# Shaping a minibinder against a Geobacter DUF4911 protein

The target, a DUF4911 domain-containing protein from Geobacter: MTAPREAFRSFQVARKDIAYLHFVLESYEGLAVLSSADKSNGTVTVRYPSDLTETVNELLTALGTEIALKKVQGDGKQEICSTR

The starting binder, 94 residues long: SVMRQLYKRNGKLAEHYIRLDKMEPTKERDAYMAQKASYSQQAGDIVMRIEEAEEAGSEGAMKEKAKLEKQGEALIKKMDALAAEMAAFLKANQ

Co-folded model of the target and the binder:
């Protein structure tokens, strides 16, 4: 499948940290968009252009030292249209 | 606006934070990272509460917004000082 060049990362994040995550992503002028798939579960999805994957990864790695960002668990990983 | 200024300062601190995260841990590096985390959390909280007050729109909410804006102005000064210290530290440790 030839998909748009977008990538997605999903995390379990405490409810209190969702607003902070949004604030941090917005601070990087259009780098990534936060999409909440299920507020009751605290699962959020970060969507960004795939050519910015390294920058987003660096930001999320650094942010992981501030708040708990737990990768979404499942039977397998969610499929991403553009694999890294 | 105070919210726009907080976003701008947080972006600058986050930029420095990423660089610090890549360095070998030291007591000084860790202290800067902790301070950034504290200021960024405060900034995000102020922005969220201002947005909530704007949506509510009541007279009490507008008084709360004004109080939050003053807190934001004080925080901006602290964020600017921290950004300068982080930049100097990063330059000295290139």
């Amino acid at each position: 499948m030839t998909a748009p060049r977008e990538a997605f990362r999903s995390f379990q994040v405490a409810r209190k940290d969702i607003a902070y995550l949004h604030f941090v992503l917005e601070s990087y002028e259009g780098l990534a968009v936060l999409s909440s798939a299920d507020k009751s579960n605290g699962t959020v999805t970060v969507r960004y252009p795939s050519d910015l994957t390294e920058t987003v990864n660096e930001l999320l790695t650094a942010l992981g030292t501030e708040i708990a960002l737990k990768k979404v668990q499942g039977d397998g990983k969610q499929e991403i249209c553009s694999t890294r | 606006s105070v919210m726009r200024q907080l976003y701008k300062r947080n972006g600058k601190l986050a930029e420095h934070y990423i660089r610090l995260d890549k360095m070998e841990p030291t007591k000084e590096r860790d202290a800067y990272m902790a301070q950034k985390a504290s200021y960024s959390q405060q900034a995000g909280d102020i922005v969220m509460r201002i947005e909530e007050a704007e949506e509510a729109g009541s007279e009490g909410a507008m008084k709360e917004k004004a109080k939050l804006e003053k807190q934001g102005e004080a925080l901006i000064k602290k964020m600017d000082a921290l950004a300068a210290e982080m930049a100097a530290f990063l330059k000295a440790n290139q």

On the target, one helical stretch supplies A19, Y20, F23, V24, E26 and S27, followed by Y28 in a loop. Another supplies E58, L59, T61, A62, L63, T65 and E66, followed by I67 in a loop. The binder faces them with its first two helices, and every substitution is made in the binder. All structures and binding outcomes here come from prediction, not measurement.

## Both helices, from target Y20 to E66

On helix 2, M33 grazes target T65, while K36 forms a salt bridge with target E66. What does M33R/K36L do to binding?

Predicted binding is reduced, and no reliable pose emerges. Leucine cannot keep the salt bridge, but the new arginine could equally be responsible. The starting design remains the running best.

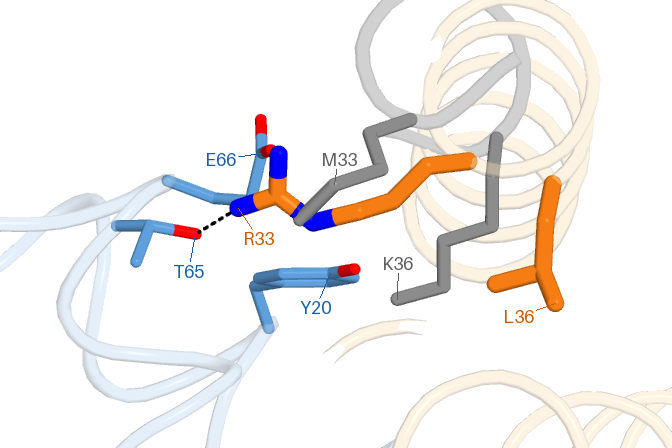
M33R/K36L near target Y20, T65 and E66, with old side chains gray, new ones orange and target residues blue. Only one of the repeated predictions is pictured each time, with dashes for its possible hydrogen bonds; the text counts only contacts that most of the models share.

On helix 1, N10 rests against target F23 and hydrogen-bonds to target S27. Y17 lies against target A62 and E66 and hydrogen-bonds to target T65. Would N10L/Y17F mature affinity?

No, predicted affinity erodes sharply, and the binder has no dependable placement. Both side-chain hydrogen bonds become impossible, and this design cannot tell us which matters more.

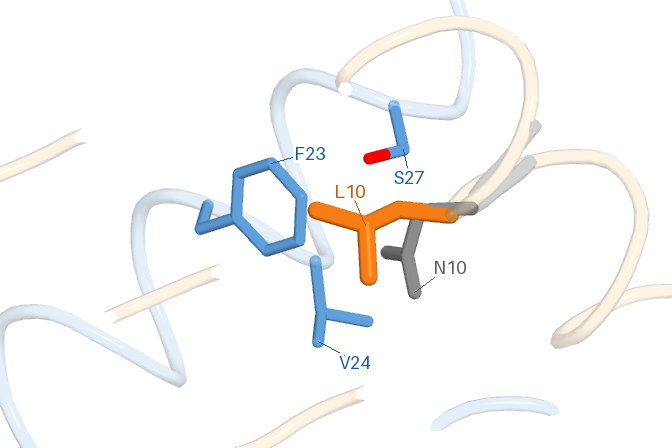
N10L, overlaid on the earlier pose, with target F23, V24 and S27.

On helix 2, Q41 touches target Y20 and A43 touches target F23. True or false: Q41L/A43L binds about as well as the running best?

False; it is predicted to bind far worse, without a trustworthy pose. Leucine may be too large where alanine meets the ring, though Q41 also loses its polar group.

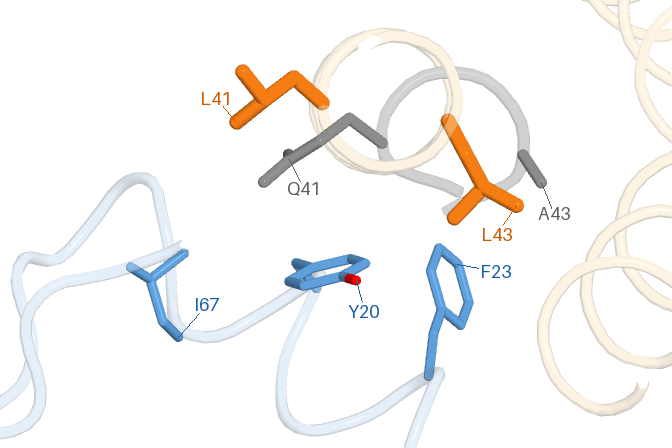
Q41L/A43L with target Y20, F23 and I67.

Return to M33, at the edge of target T65, and K36, paired with target E66. How does M33N/K36H fare?

It fares far worse in the prediction, and its position is uncertain. Mostly neutral histidine would replace lysine's charge poorly, but both designs that alter K36 also remove M33, which may support the binder's own fold.

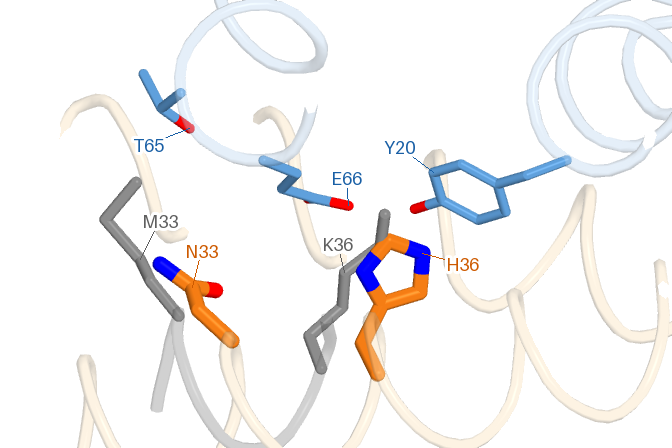
M33N/K36H with target Y20, T65 and E66.

## Helix 1 along the site

Y17 offers its hydroxyl to target T65, and D21, one turn along, touches target A62. What follows from Y17F/D21N?

Predicted binding is enhanced, and this becomes the running best. F17 keeps the contacts with target A62 and E66 without the hydrogen bond, and N21 still touches target A62. Removing a negative charge near target E58 and E66 plausibly helps. Since Y17F is acceptable here, N10L becomes the likelier cause of the earlier loss.

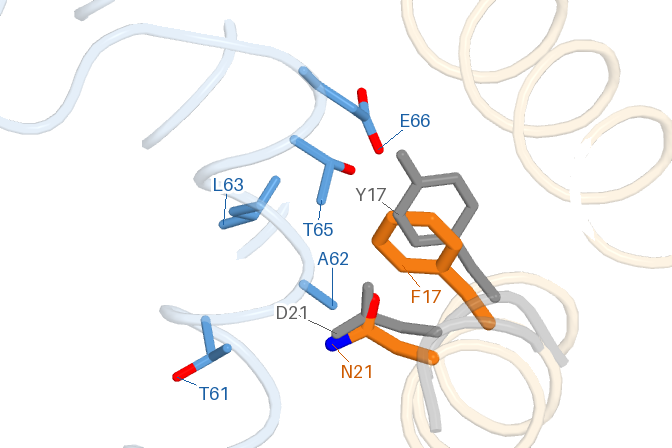
Y17F/D21N with target T61, A62, L63, T65 and E66.

N21 now sits against target A62, while the binder's E59, on helix 3, makes no lasting contact with the target. Does N21D/E59A improve affinity?

No, computed affinity falls. D21 touches target A62 just as asparagine does, and A59 stays out of contact. The restored negative charge is the natural suspect, although an indirect effect of E59A remains possible.

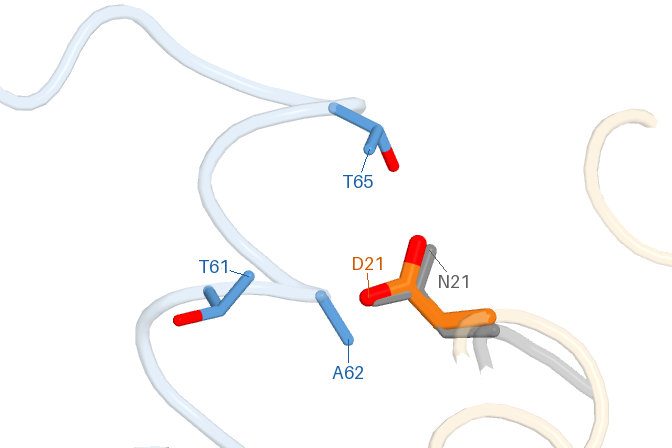
N21D with target T61, A62 and T65.

Y7, on helix 1, lies across target F23, E26 and S27, and N21 still meets target A62. Is Y7K/N21D about equal to the running best?

No, it is predicted to bind worse. K7 touches target F23 and forms a salt bridge with target E26, while D21 keeps its contact. The binder's E15 gains a backbone hydrogen bond to target Y28, but its I18 loses that ring and its E51 comes close to the like-charged target E26. Two weaker designs now share D21, strengthening the case against it.

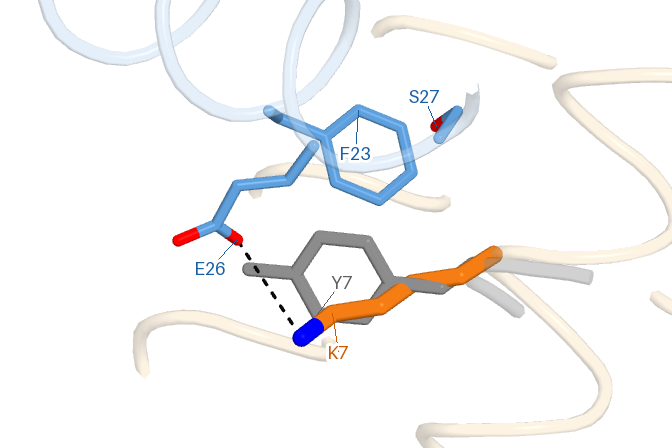
Y7K with target F23, E26 and S27.

L6, on helix 1, only brushes target F23, whereas F17 presses on target A62 and E66. How does L6I/F17S compare?

It fares about equally in the model, so the running best stands. I6 sits more firmly on target F23, while S17 hardly reaches target A62. Either the gain offsets the loss or neither contact counts for much.

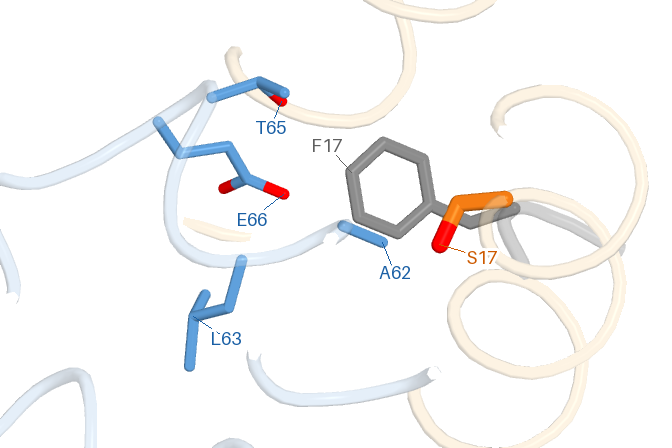
F17S with target A62, L63, T65 and E66.

Y7 covers target F23, E26 and S27, and I18, farther along helix 1, contacts target Y28, E58 and L59. What is the consequence of Y7R/I18L?

Predicted binding is greatly reduced, with no convincing pose. Lysine at 7 retains a pose, so positive charge alone seems an unlikely cause. Arginine's larger head may fit badly, or leucine's different branching may spoil the packing at 18.

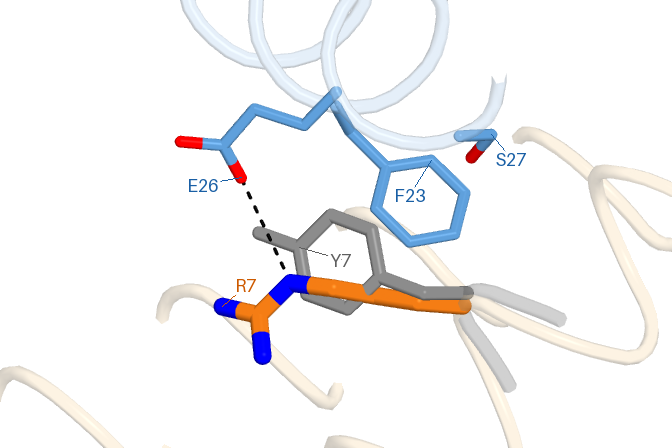
Y7R with target F23, E26 and S27.

Consider N10, hydrogen-bonded to target S27, together with I18, nestled against target Y28, E58 and L59. Would N10D/I18E raise affinity?

No, modelled affinity drops steeply, and no pose can be trusted. Aspartate lacks asparagine's hydrogen-bond donor, and glutamate brings charge to a hydrophobic contact beside target E58. Either could explain the loss.

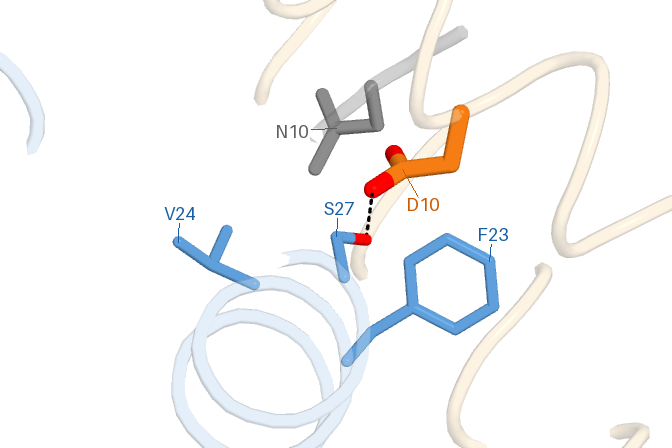
N10D with target F23, V24 and S27.

## Around the target's aromatic rings and E66

E15, on helix 1, touches target Y28, and K36 holds its salt bridge to target E66. True or false: E15K/K36Y leaves binding about the same?

False; it is predicted to bind better and becomes the running best. K15 keeps the contact with target Y28, Y36 lies against target E66, and the binder's S40 gains a hydrogen bond to target Y20. The salt bridge is evidently dispensable in this combination. Aromatic packing may replace it, and K15 may better suit a site rich in glutamates.

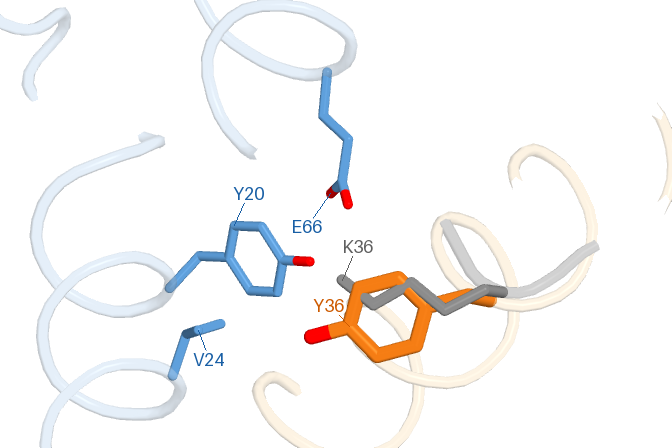
K36Y with target Y20, V24 and E66.

K15 now meets target Y28, while S40, on helix 2, both touches and hydrogen-bonds to target Y20. How does K15E/S40R do?

It does far worse in the prediction, with no credible placement. Earlier designs bind in the model with E15, so crowding by arginine looks likelier, perhaps compounded by the returning negative charge.

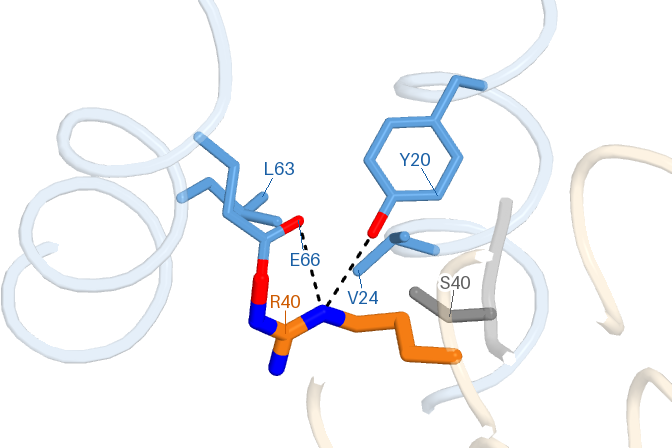
S40R with target Y20, V24, L63 and E66.

Take S40 again, bonded to target Y20, along with G44, which scarcely reaches target F23 from the next turn. What does S40R/G44F do?

Predicted binding is reduced, despite new contacts. R40 hydrogen-bonds to target Y20, touches target V24 and pairs with target E66, while F44 meets target A19, Y20 and F23. However, the binder's F17 loses target L63 and E66, and its A37 loses target E66. The added bulk probably props the surfaces apart.

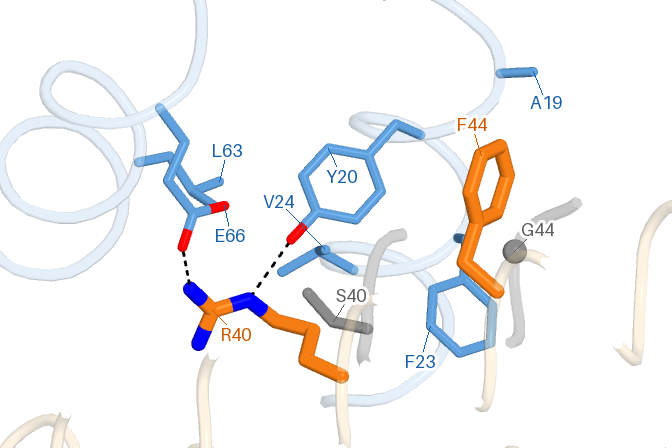
S40R/G44F with target A19, Y20, F23, V24, L63 and E66.

Y7 rests on target F23, E26 and S27, while A14, midway along helix 1, only skims target Y28. Is Y7K/A14L an affinity-maturing change?

Yes, predicted affinity rises, and both substitutions enter the running best. K7 touches target F23 and pairs with target E26, and L14 reaches target V24 and Y28, though the binder's F17 loses target L63. Leucine plausibly fills hydrophobic space that alanine leaves open, and the salt bridge may contribute too.

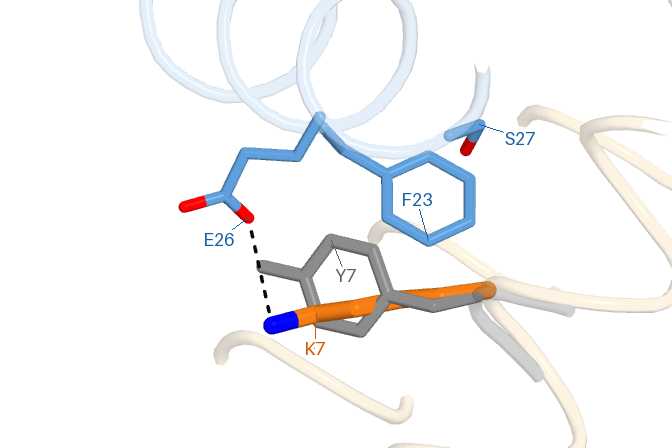
Y7K with target F23, E26 and S27.

F17 contacts target A62 and E66, and Y36 meets that same glutamate from helix 2. Does F17N/Y36F bind about as well as the running best?

Yes, about equally by prediction, and it is not carried forward. N17 just grazes target A62, and F36 just grazes target E66. As with serine at 17, thinner contact brings no clear penalty, suggesting that this edge is forgiving.

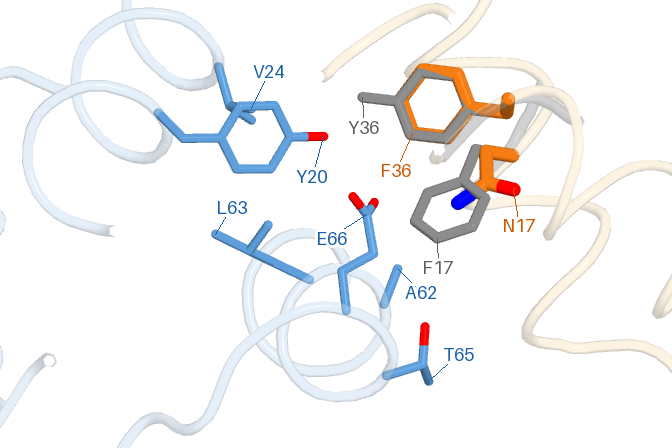
F17N/Y36F with target Y20, V24, A62, L63, T65 and E66.

## The helices flanking target F23

Q41 leans on target Y20, and G44 makes marginal contact with target F23. How does Q41K/G44S fare?

It fares about equally in the model, leaving the running best in place. K41 keeps the contact with target Y20, and S44 touches both target rings. There seems to be room for a small side chain at 44, but no evident reward.

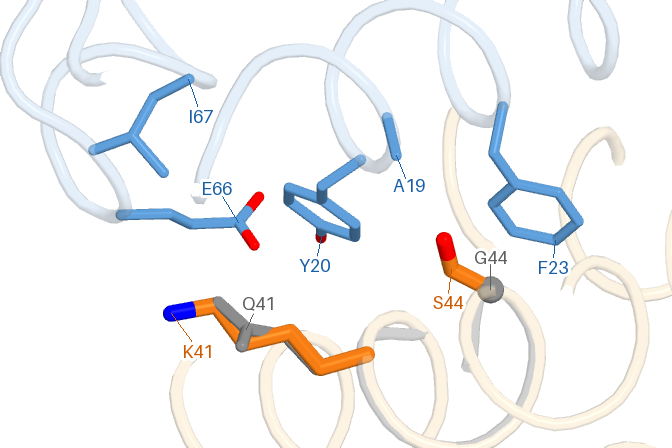
Q41K/G44S with target A19, Y20, F23, E66 and I67.

L6 brushes target F23 from helix 1, and A43 sits against it from helix 2. What comes of L6E/A43V?

Predicted binding is severely reduced, and the pose is unreliable. Both designs that enlarge A43 suffer badly, which suggests a tight fit. Still, glutamate at 6 places a charge beside a hydrophobic ring and could do harm by itself.

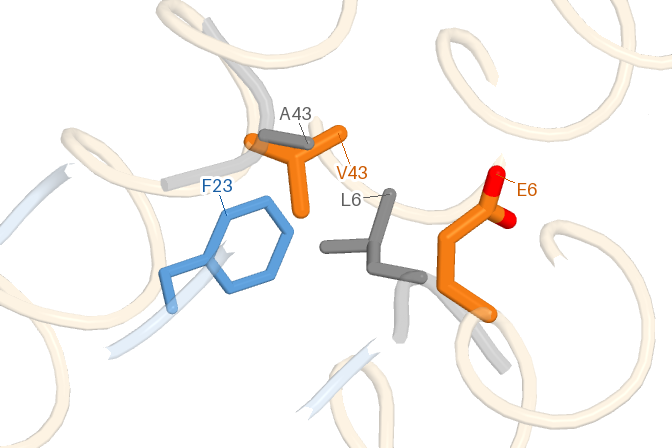
L6E/A43V, overlaid on the earlier pose, with target F23.

K7 touches target F23 and forms a salt bridge with target E26, while G44 remains at the fringe of target F23. Would K7Y/G44A mature affinity?

No, predicted affinity stays flat, and the running best is retained. Y7 lies against target F23 and E26, and A44 touches target Y20 and F23. Losing the salt bridge costs nothing obvious, which points to A14L as the source of the earlier gain, although G44A could mask a loss.

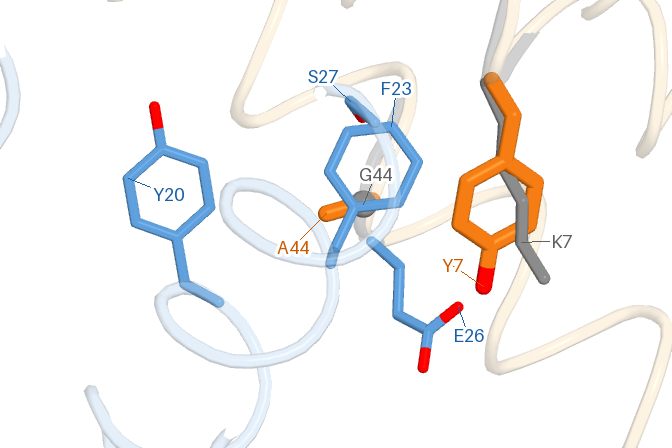
K7Y/G44A with target Y20, F23, E26 and S27.

## What this target wants

The best design overall carries Y7K/A14L/E15K/Y17F/D21N/K36Y. It has a confidently modelled interface and is predicted to bind far better than the start.

Its sequence: SVMRQLKKRNGKLLKHFIRLNKMEPTKERDAYMAQYASYSQQAGDIVMRIEEAEEAGSEGAMKEKAKLEKQGEALIKKMDALAAEMAAFLKANQ

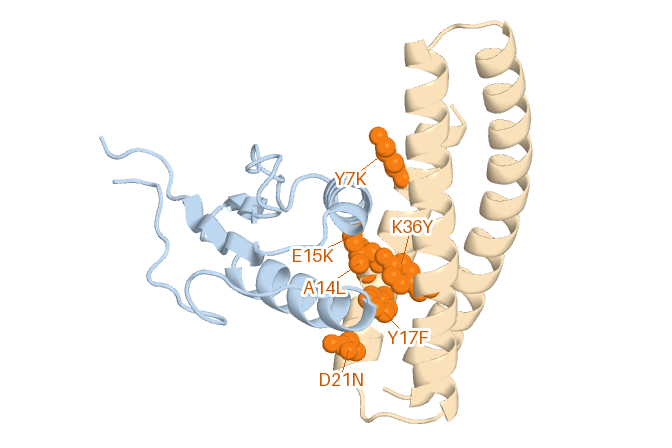
The whole final complex, with the target pale blue, the binder pale orange and side chains that differ from the start as orange spheres.

Because substitutions come in pairs, individual preferences remain inferences. On helix 1, the predictions favor asparagine at 10 to hydrogen-bond with target S27, leucine at 14 against target V24 and Y28, and isoleucine at 18 against target Y28, E58 and L59. They lean toward lysine at 15 and neutral asparagine at 21. The binder's K22 pairs with target E58, but is never varied. Position 7 accepts lysine or tyrosine, and position 17 tolerates several uncharged residues.

On helix 2, the predictions favor keeping M33, an aromatic residue at 36 beside target E66, and small side chains facing target Y20 and F23: serine at 40, alanine at 43, and glycine, alanine or serine at 44. The binder's A37 and V47, also never varied, and glutamine or lysine at 41 complete that face.

The predictions argue against acidic residues at binder positions 6, 10, 18 and 21, against replacing N10 or I18 even with close relatives, and against bulk at 40, 43 or 44, where extra contacts may come at the expense of the overall fit.